How does a protein grip a surface that carries both kinds of charge, with oily patches in between? The site in question lies on a DNA primase from Paenibacillaceae, possibly just one domain of the enzyme. Its helices present arginines and a lysine alongside acidic side chains, with valine, leucine and cysteine among them. Any group that binds here gives up some of its water, and a charge that suits one spot may be repelled at the next.

The target sequence is: MSIYIVVEGKNDRIKLRRLLSSEITILCTFGTLNAVKLECLRDRIHDDEVFLFMDNDSSGKKIRGVLRDAFPDAQHLYTRRGYAGVEGTPDEYLIAQLEKAALDEFIIY

Our starting binder is a nanobody: QVQLQESGGGLVQAGGSLRLSCAASGRTDSLNVMGWFRQAPGKEREFVAAVTYSGRKTYNADSVKGRFTISRDNAKNTVSLQMNSLKPEDTAVYYCAAADLADSLVSGYSYWGQGTQVTVSS

A model of the two together, with the target as the first chain:
């Protein structure tokens, strides 16, 4: 069984990579989703556990909506409005969100 | 970073077979698509085949459909291209390519190998 976190870009992934053990696979959407991207994500994630950690802005809301439809059992993580996405969110806030999602055993303190 | 290294190229007679292999190293866990491209002298590089992470979904260019089979082995971090019924027009440098999440299976690959020469003699 694998655990996935989906973020928007590579800088978001770099930020989270520092906070999480290698047991968590971090995938990027790289902007808007299309049918090819969705097929690849569904092929990769299949029925495994997935967390959607999109930016809390209009672009992130659209991407999250598409992913919610594709992965209806996914858990959702949020940044605070005012932070510049996952990349621009303080470590302490990200850690709190990850703990709230019961991912604490994978956090690198 | 991701590094890709092709092997298995060479000279083969028309009608023959050849198997190319591509070894991926580095941060390979995010590579959701891998594929093969080729470039003949004086021509643009063209798509040959692609495979998704699971290995279950594959895509072939029309020119090689039914003759080439792409496969992926995540335990070995390799992608292979089995080339059967080779024709002189298959002569090209073959490149391994990979992407995190491409918006097209025929373009937008981020990582490229150096290429391996395949020459099909008549």

Residues are numbered sequentially along each chain, not by an antibody scheme. All the structures and binding effects here are computational predictions, not measurements.

At the outset, the nanobody's CDR1 loop hydrogen-bonds to the target's Arg44, CDR2 gathers around the target's Asp43 and Glu39, and CDR3 reaches from the target's Arg13 across Phe30 to Val36. Each trial edits the best design so far, which we call the parent. Edited residues always belong to the binder.

The first trial makes two edits, Tyr53 to Phe and Ser104 to Tyr. Tyr53 lies against the target's Arg44 and hydrogen-bonds through its backbone to Asp43, while Ser104, in CDR3, only grazes the target's Val36. The variant is a much poorer predicted binder, and it has no reliable placement on the target. The missing hydroxyl at 53 or the added bulk at 104 could be responsible; this trial cannot separate them.

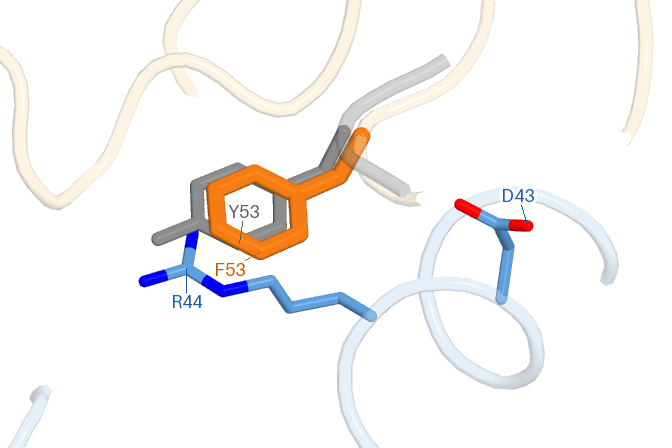
Tyr53 to Phe beside the target's Asp43 and Arg44, with the old side chain in gray, the new one in orange and target residues in blue. Here and below, any dashes link polar atoms that lie close in one sampled model; the text goes by what most predictions agree on, which may be fewer bonds.

The next edit is Leu105 to Thr, in CDR3, where the leucine rests on the target's Val36. It is predicted to be deleterious. Threonine keeps no consistent contact, and the backbone hydrogen bond from the binder's Asp103 to the target's Asn34 disappears too. A shorter, more polar side chain probably cannot cover the valine and steady this stretch of loop.

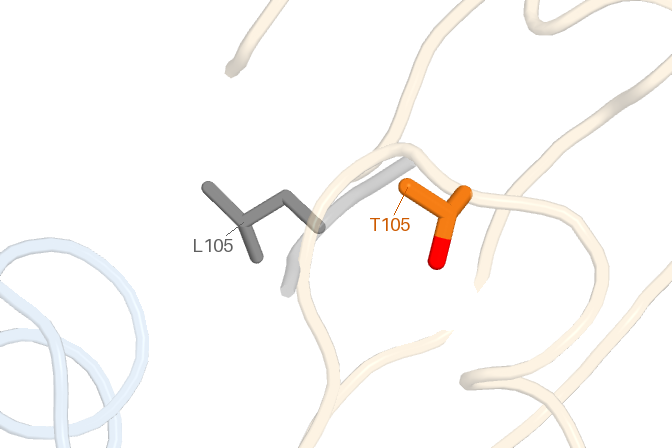
Leu105 to Thr, with the old binder overlaid on the new pose.

In CDR1, we have Asp29 to Ser. The aspartate uses its backbone to hydrogen-bond to the target's Arg44. This edit is predicted to be neutral. Serine makes the same bond, as we might expect when the main chain supplies the bonding group. The parent stays.

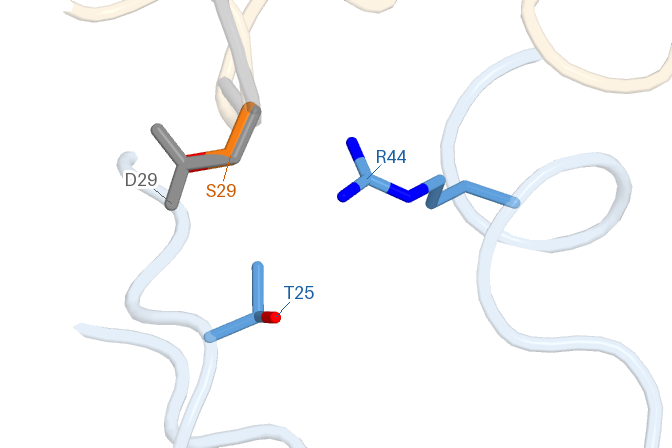
Asp29 to Ser, with the target's Thr25 and Arg44.

Along the same loop comes Asn32 to Ser, replacing another hydrogen-bond partner of the target's Arg44. Predicted binding is essentially unchanged. Serine loses the bond and just brushes the target's Cys40. Perhaps that bond is worth little more than the bonds to water it replaces.

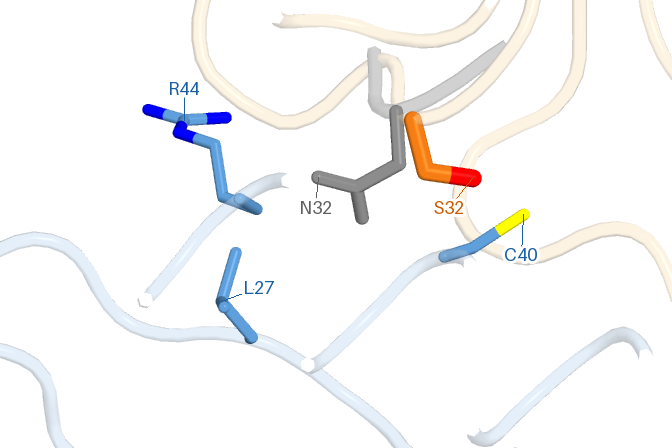
Asn32 to Ser, with the target's Leu27, Cys40 and Arg44.

Now consider Asp103 to Gln, at the CDR3 residue whose backbone bonds to the target's Asn34. The prediction is neutral, so the edit is not kept. Glutamine preserves the backbone bond, which suggests that the negative charge is dispensable in this parent.

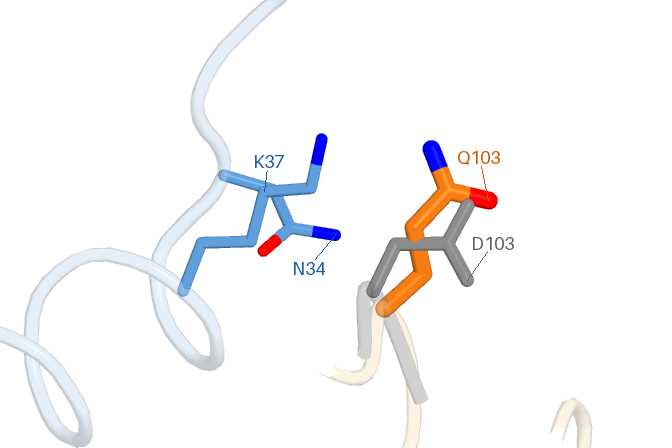
Asp103 to Gln, with the target's Asn34 and Lys37.

Next door is Ala102 to Asp. The alanine sits at the edge of contact with the target's Val36 and Lys37. This edit is predicted to be strongly deleterious, leaving no trustworthy bound arrangement. A nearby lysine might seem to invite an acid, but the carboxylate may be stripped of water beside the valine without reaching the lysine's charged tip.

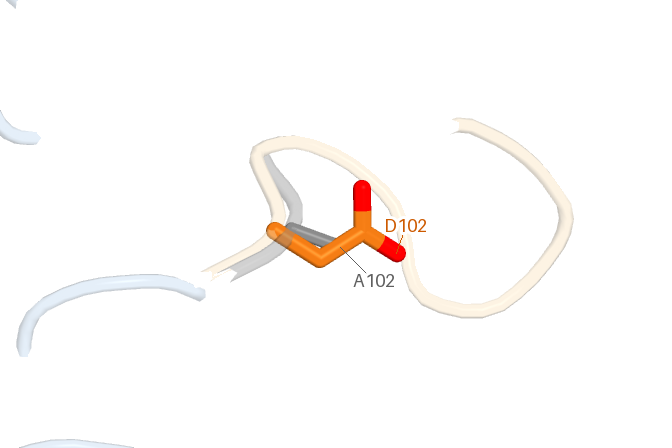
Ala102 to Asp in close-up.

The following trial combines Tyr53 to Gln with Leu101 to Glu. Tyr53 lies on the target's Arg44, and Leu101 nestles among the target's Thr29, Phe30, Lys37 and Leu41. We get a far poorer predicted binder, whose position on the target is uncertain. Putting a charge into that largely nonpolar niche is a plausible cause, though the loss of the ring at 53 may contribute.

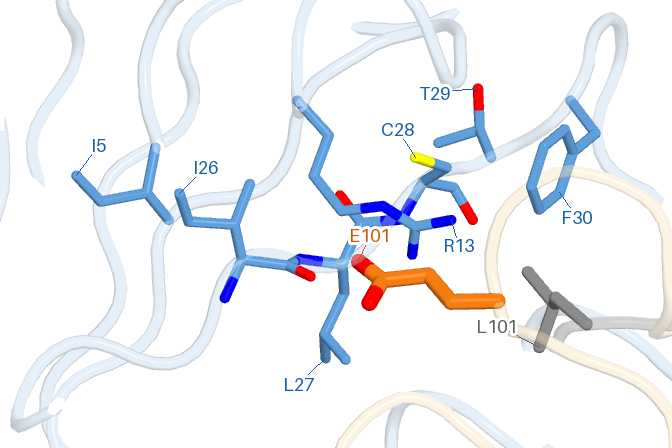
Leu101 to Glu, overlaid on the earlier design's pose, with target residues including Arg13, Leu27, Thr29 and Phe30.

Back in CDR1, the edit is Arg27 to Tyr. This arginine sits near the target's Arg17, positive charge beside positive charge. The change is predicted to be neutral. Tyrosine finds no lasting partner, and the binder's Tyr59 loses its hydrogen bond to the target's Glu39. Either the repulsion is mild or its relief is offset by that loss.

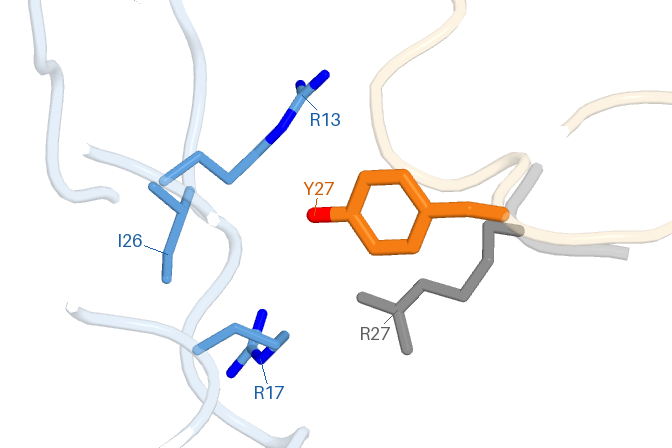
Arg27 to Tyr, with the target's Arg13, Arg17 and Ile26.

Then come Asn32 to Tyr and Asp103 to Phe together. The old residues hydrogen-bond to the target's Arg44 and, through the backbone, to its Asn34, respectively. The result is a poorer predicted binder. Phe103 keeps the backbone bond, and Tyr32 now presses against the target's Leu27, Cys40 and Leu41, but the binder's Leu101 loses touch with Leu41. The tyrosine may be crowding the leucine out, although we cannot assign the cost to either edit alone.

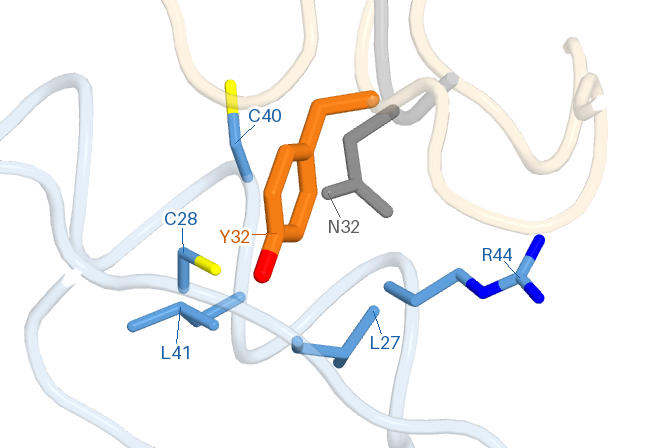
Asn32 to Tyr, with target residues including Leu27, Cys40, Leu41 and Arg44.

In CDR2, take Ser54 to Arg. The serine hydrogen-bonds to the target's Asp43 through both its side chain and its backbone. This edit is predicted to be beneficial, and the variant becomes the parent. Arginine keeps the backbone bond and stretches along the target's Asp43, Arg44 and His46. It hydrogen-bonds to the target's Tyr4 and to the backbone of Asp43 and Arg44, and forms a salt bridge with Asp48. The binder's Arg56 also settles against Asp43. The likely explanation is reach: a long side chain ending in a positive group rich in hydrogen-bond donors can serve partners that serine cannot get to.

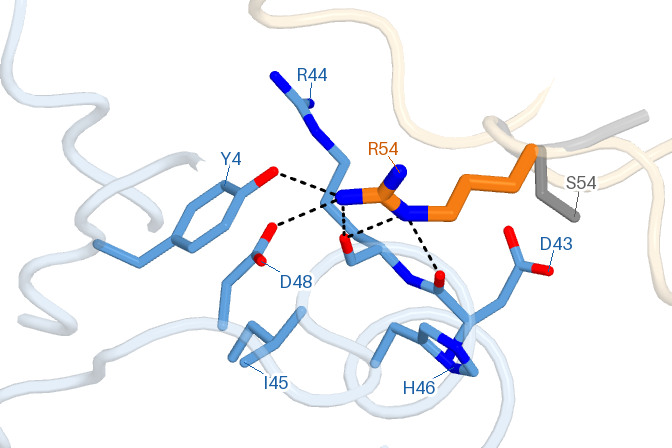
Ser54 to Arg, with target residues including Tyr4, Asp43, Arg44, His46 and Asp48.

On this parent we try Tyr53 to Phe alone, again at the ring lying on the target's Arg44. The edit is predicted to be neutral and is not carried forward. Phenylalanine retains both that contact and the backbone bond to the target's Asp43, so the hydroxyl appears unnecessary. That points toward Ser104 to Tyr as the trouble in the first trial, with the caveat that the parent has since changed.

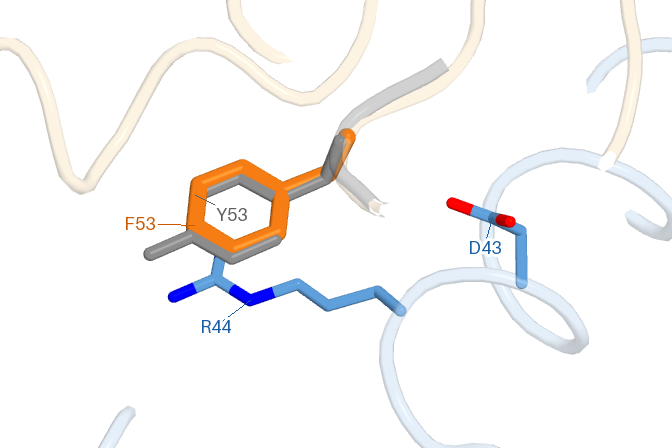
Tyr53 to Phe, with the target's Asp43 and Arg44.

The next pair is Ser30 to Asp and Lys57 to Asn. Ser30, in CDR1, skims the target's Arg13 and Arg44; Lys57, in CDR2, lies against the target's Glu39 and forms a salt bridge with it. The variant is a better predicted binder, and both edits pass into the parent. Asp30 makes salt bridges with the target's Arg13 and Arg17, while Asn57 has only glancing contact with Glu39 and Asp43. The binder's Arg27 now lies against Arg17 despite their like charges. An acid between arginines is an appealing explanation, but neither edit is tested alone.

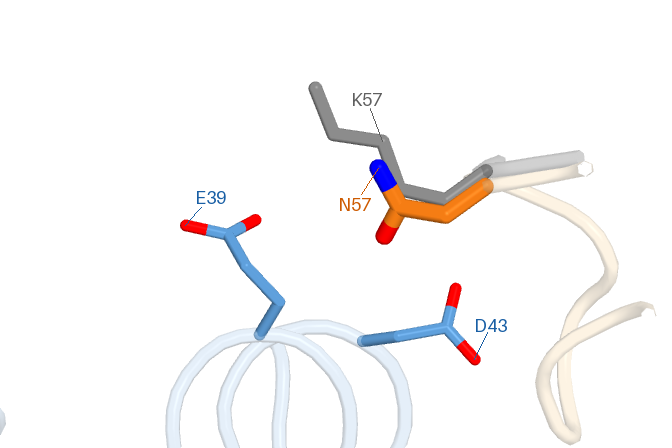
Lys57 to Asn, with the target's Glu39 and Asp43.

Now we have Tyr53 to Ile with Asp103 to Ile. Both old residues make backbone hydrogen bonds, to the target's Asp43 and Asn34 respectively, and the tyrosine also covers Arg44. Together the edits are predicted to be severely deleterious, and no dependable pose emerges. Isoleucine branches close to the main chain and might distort either loop; it also lacks a flat face to lay against arginine.

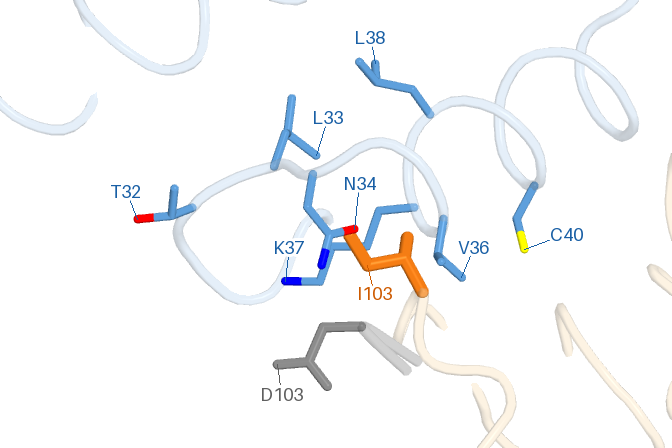
Asp103 to Ile, overlaid on the earlier design's pose, with target residues including Asn34, Val36 and Lys37.

Within CDR1, the next trial makes Arg27 to Lys and Asp30 to Asn. Arg27 lies against the target's Arg17, and Asp30 bridges Arg13 and Arg17. The pair is predicted to be neutral, and the parent stands. Lys27 has no stable contact, and Asn30 trades the salt bridges for light touches on the target's Arg13 and nearby residues. Losing an attraction and a repulsion together may cancel out, or those salt bridges may matter less than they appear to.

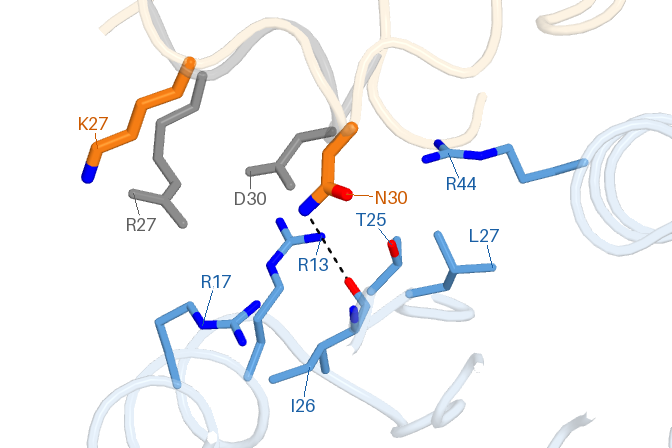
Asp30 to Asn and Arg27 to Lys, with target residues including Arg13, Arg17 and Arg44.

We turn to Arg56 to His and Asp100 to Ser. Arg56 lies on the target's Asp43, bonds to it through the backbone, and hydrogen-bonds to His46. Asp100 forms a salt bridge with the target's Arg13 and touches Phe30. This variant is a poorer predicted binder. His56 holds on to Asp43 but loses His46, and Ser100 keeps Phe30 but loses Arg13. The binder's Arg27 and Asp30 also part from the target's Arg17. The lost polar links probably explain the decline, though their shares are unknown.

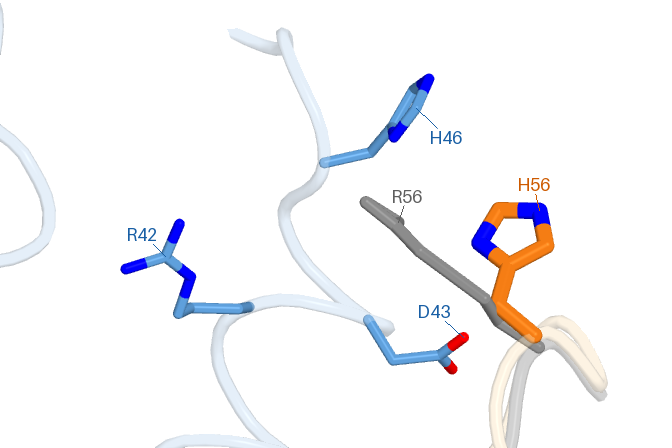
Arg56 to His, with the target's Arg42, Asp43 and His46.

Also in CDR2 is Gly55 to Ser, at a residue that hardly meets the target's Asp43. The edit is predicted to be highly deleterious. Serine makes the same faint contact, while the binder's Asp30 loses its salt bridge to the target's Arg17. The contacts do little to explain so large an effect. Glycine allows backbone angles that other residues resist, and this loop may need them to position the arginines on either side.

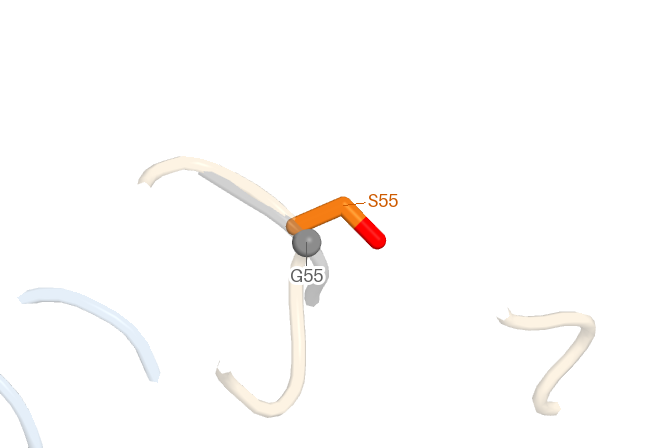
Gly55 to Ser in close-up.

The next trial pairs Val33 to Ile with Ala102 to Val. In this parent, Val33 only just reaches the target's Cys40, and Ala102 grazes Val36 and Lys37. The combination is predicted to be beneficial and becomes the parent. Ile33 rests properly against Cys40, while Val102 remains in light contact with the same neighbors. A little extra hydrocarbon probably improves the fit. The visible gain is at 33, but either edit could contribute.

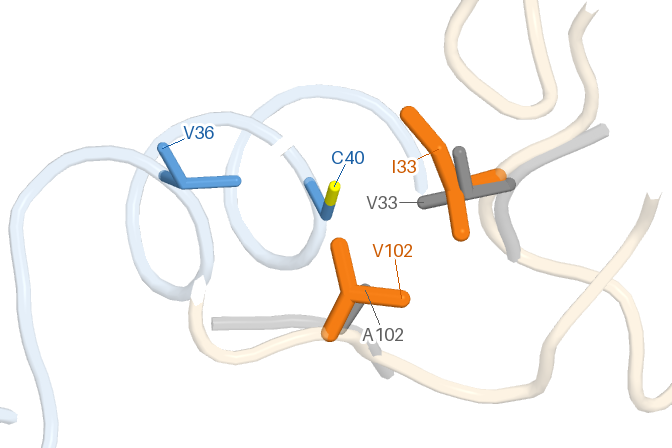
Ala102 to Val and Val33 to Ile, with the target's Val36 and Cys40.

Then we make Arg27 to Leu and Leu101 to Ala. Arg27 adjoins the target's Arg17, and Leu101 fills the space among the target's Thr29, Phe30, Lys37, Cys40 and Leu41. A poorer predicted binder results. Leu27 makes no persistent contact, Ala101 touches only Phe30, and the salt bridge from the binder's Asp30 to Arg17 is lost. Since other replacements at 27 appear tolerated, the emptied niche at 101 is the likelier cause.

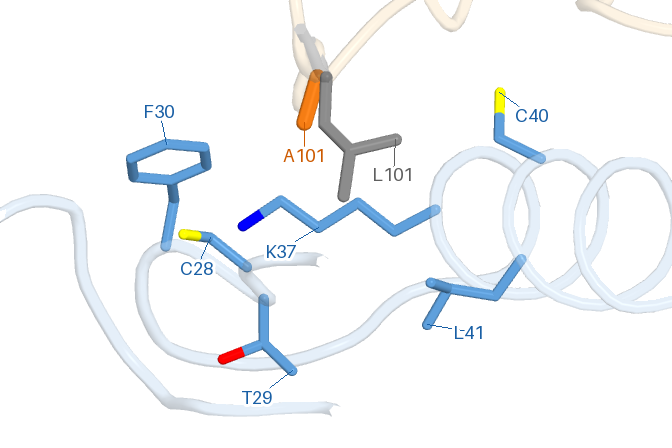
Leu101 to Ala, with target residues including Thr29, Phe30, Lys37, Cys40 and Leu41.

We also apply Leu105 to Thr to this parent, in which the leucine still rests on the target's Val36. It is again predicted to be deleterious. Threonine once more falls out of steady contact, and the same result in two backgrounds supports a need for a sizeable nonpolar side chain here.

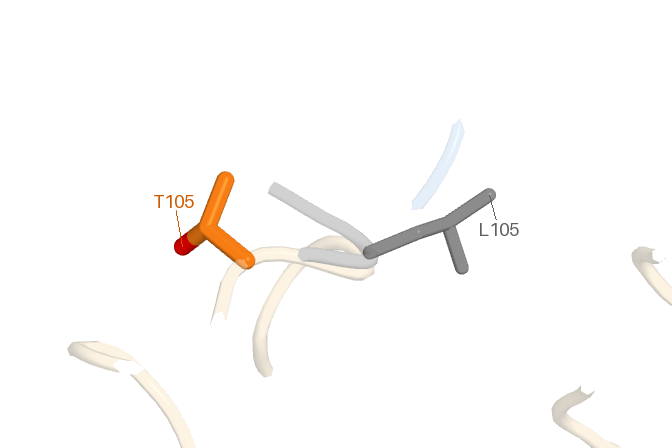
Leu105 to Thr, with the old binder superimposed on the new pose.

The best design therefore carries Ser54 to Arg, Ser30 to Asp, Lys57 to Asn, Val33 to Ile and Ala102 to Val. It is a far better predicted binder than the starting nanobody, and its interface is modelled with confidence.

Its sequence is: QVQLQESGGGLVQAGGSLRLSCAASGRTDDLNIMGWFRQAPGKEREFVAAVTYRGRNTYNADSVKGRFTISRDNAKNTVSLQMNSLKPEDTAVYYCAAADLVDSLVSGYSYWGQGTQVTVSS

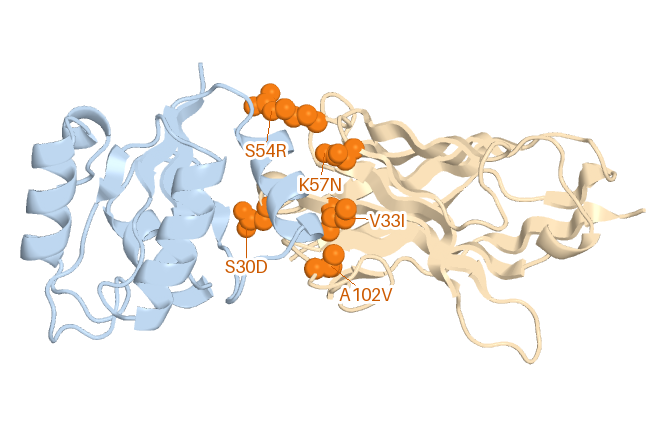
The whole final complex, with the target in pale blue, the binder in pale orange and the side chains that differ from the start as orange spheres.

So what does this target want from a binder? The predictions favor a nonpolar center: leucine at the binder's position 101 in the niche by the target's Phe30 and Leu41, leucine at 105 over Val36, and isoleucine at 33 with valine at 102, a pair supported only together. Around the target's Asp43, they favor a CDR2 with arginine at 54 reaching toward Tyr4 and Asp48, glycine at 55, and probably an aromatic ring at 53 and arginine at 56. Acids at the binder's 30 and 100 complement the target's Arg13 and Arg17, though their individual worth is unresolved. Positions 29 and 103 bond through the backbone and tolerate a modest polar replacement, and 27 seems permissive.

The predictions argue against an acid at 102, shrinking the leucine at 105, or replacing Gly55 with even a small residue like serine. On the weaker evidence of paired edits, they also discourage a charged or small residue at 101 and bulky rings at 32 and 104. Overall, they favor covering the oily center with well-fitted hydrocarbon and placing charges where they can reach a partner.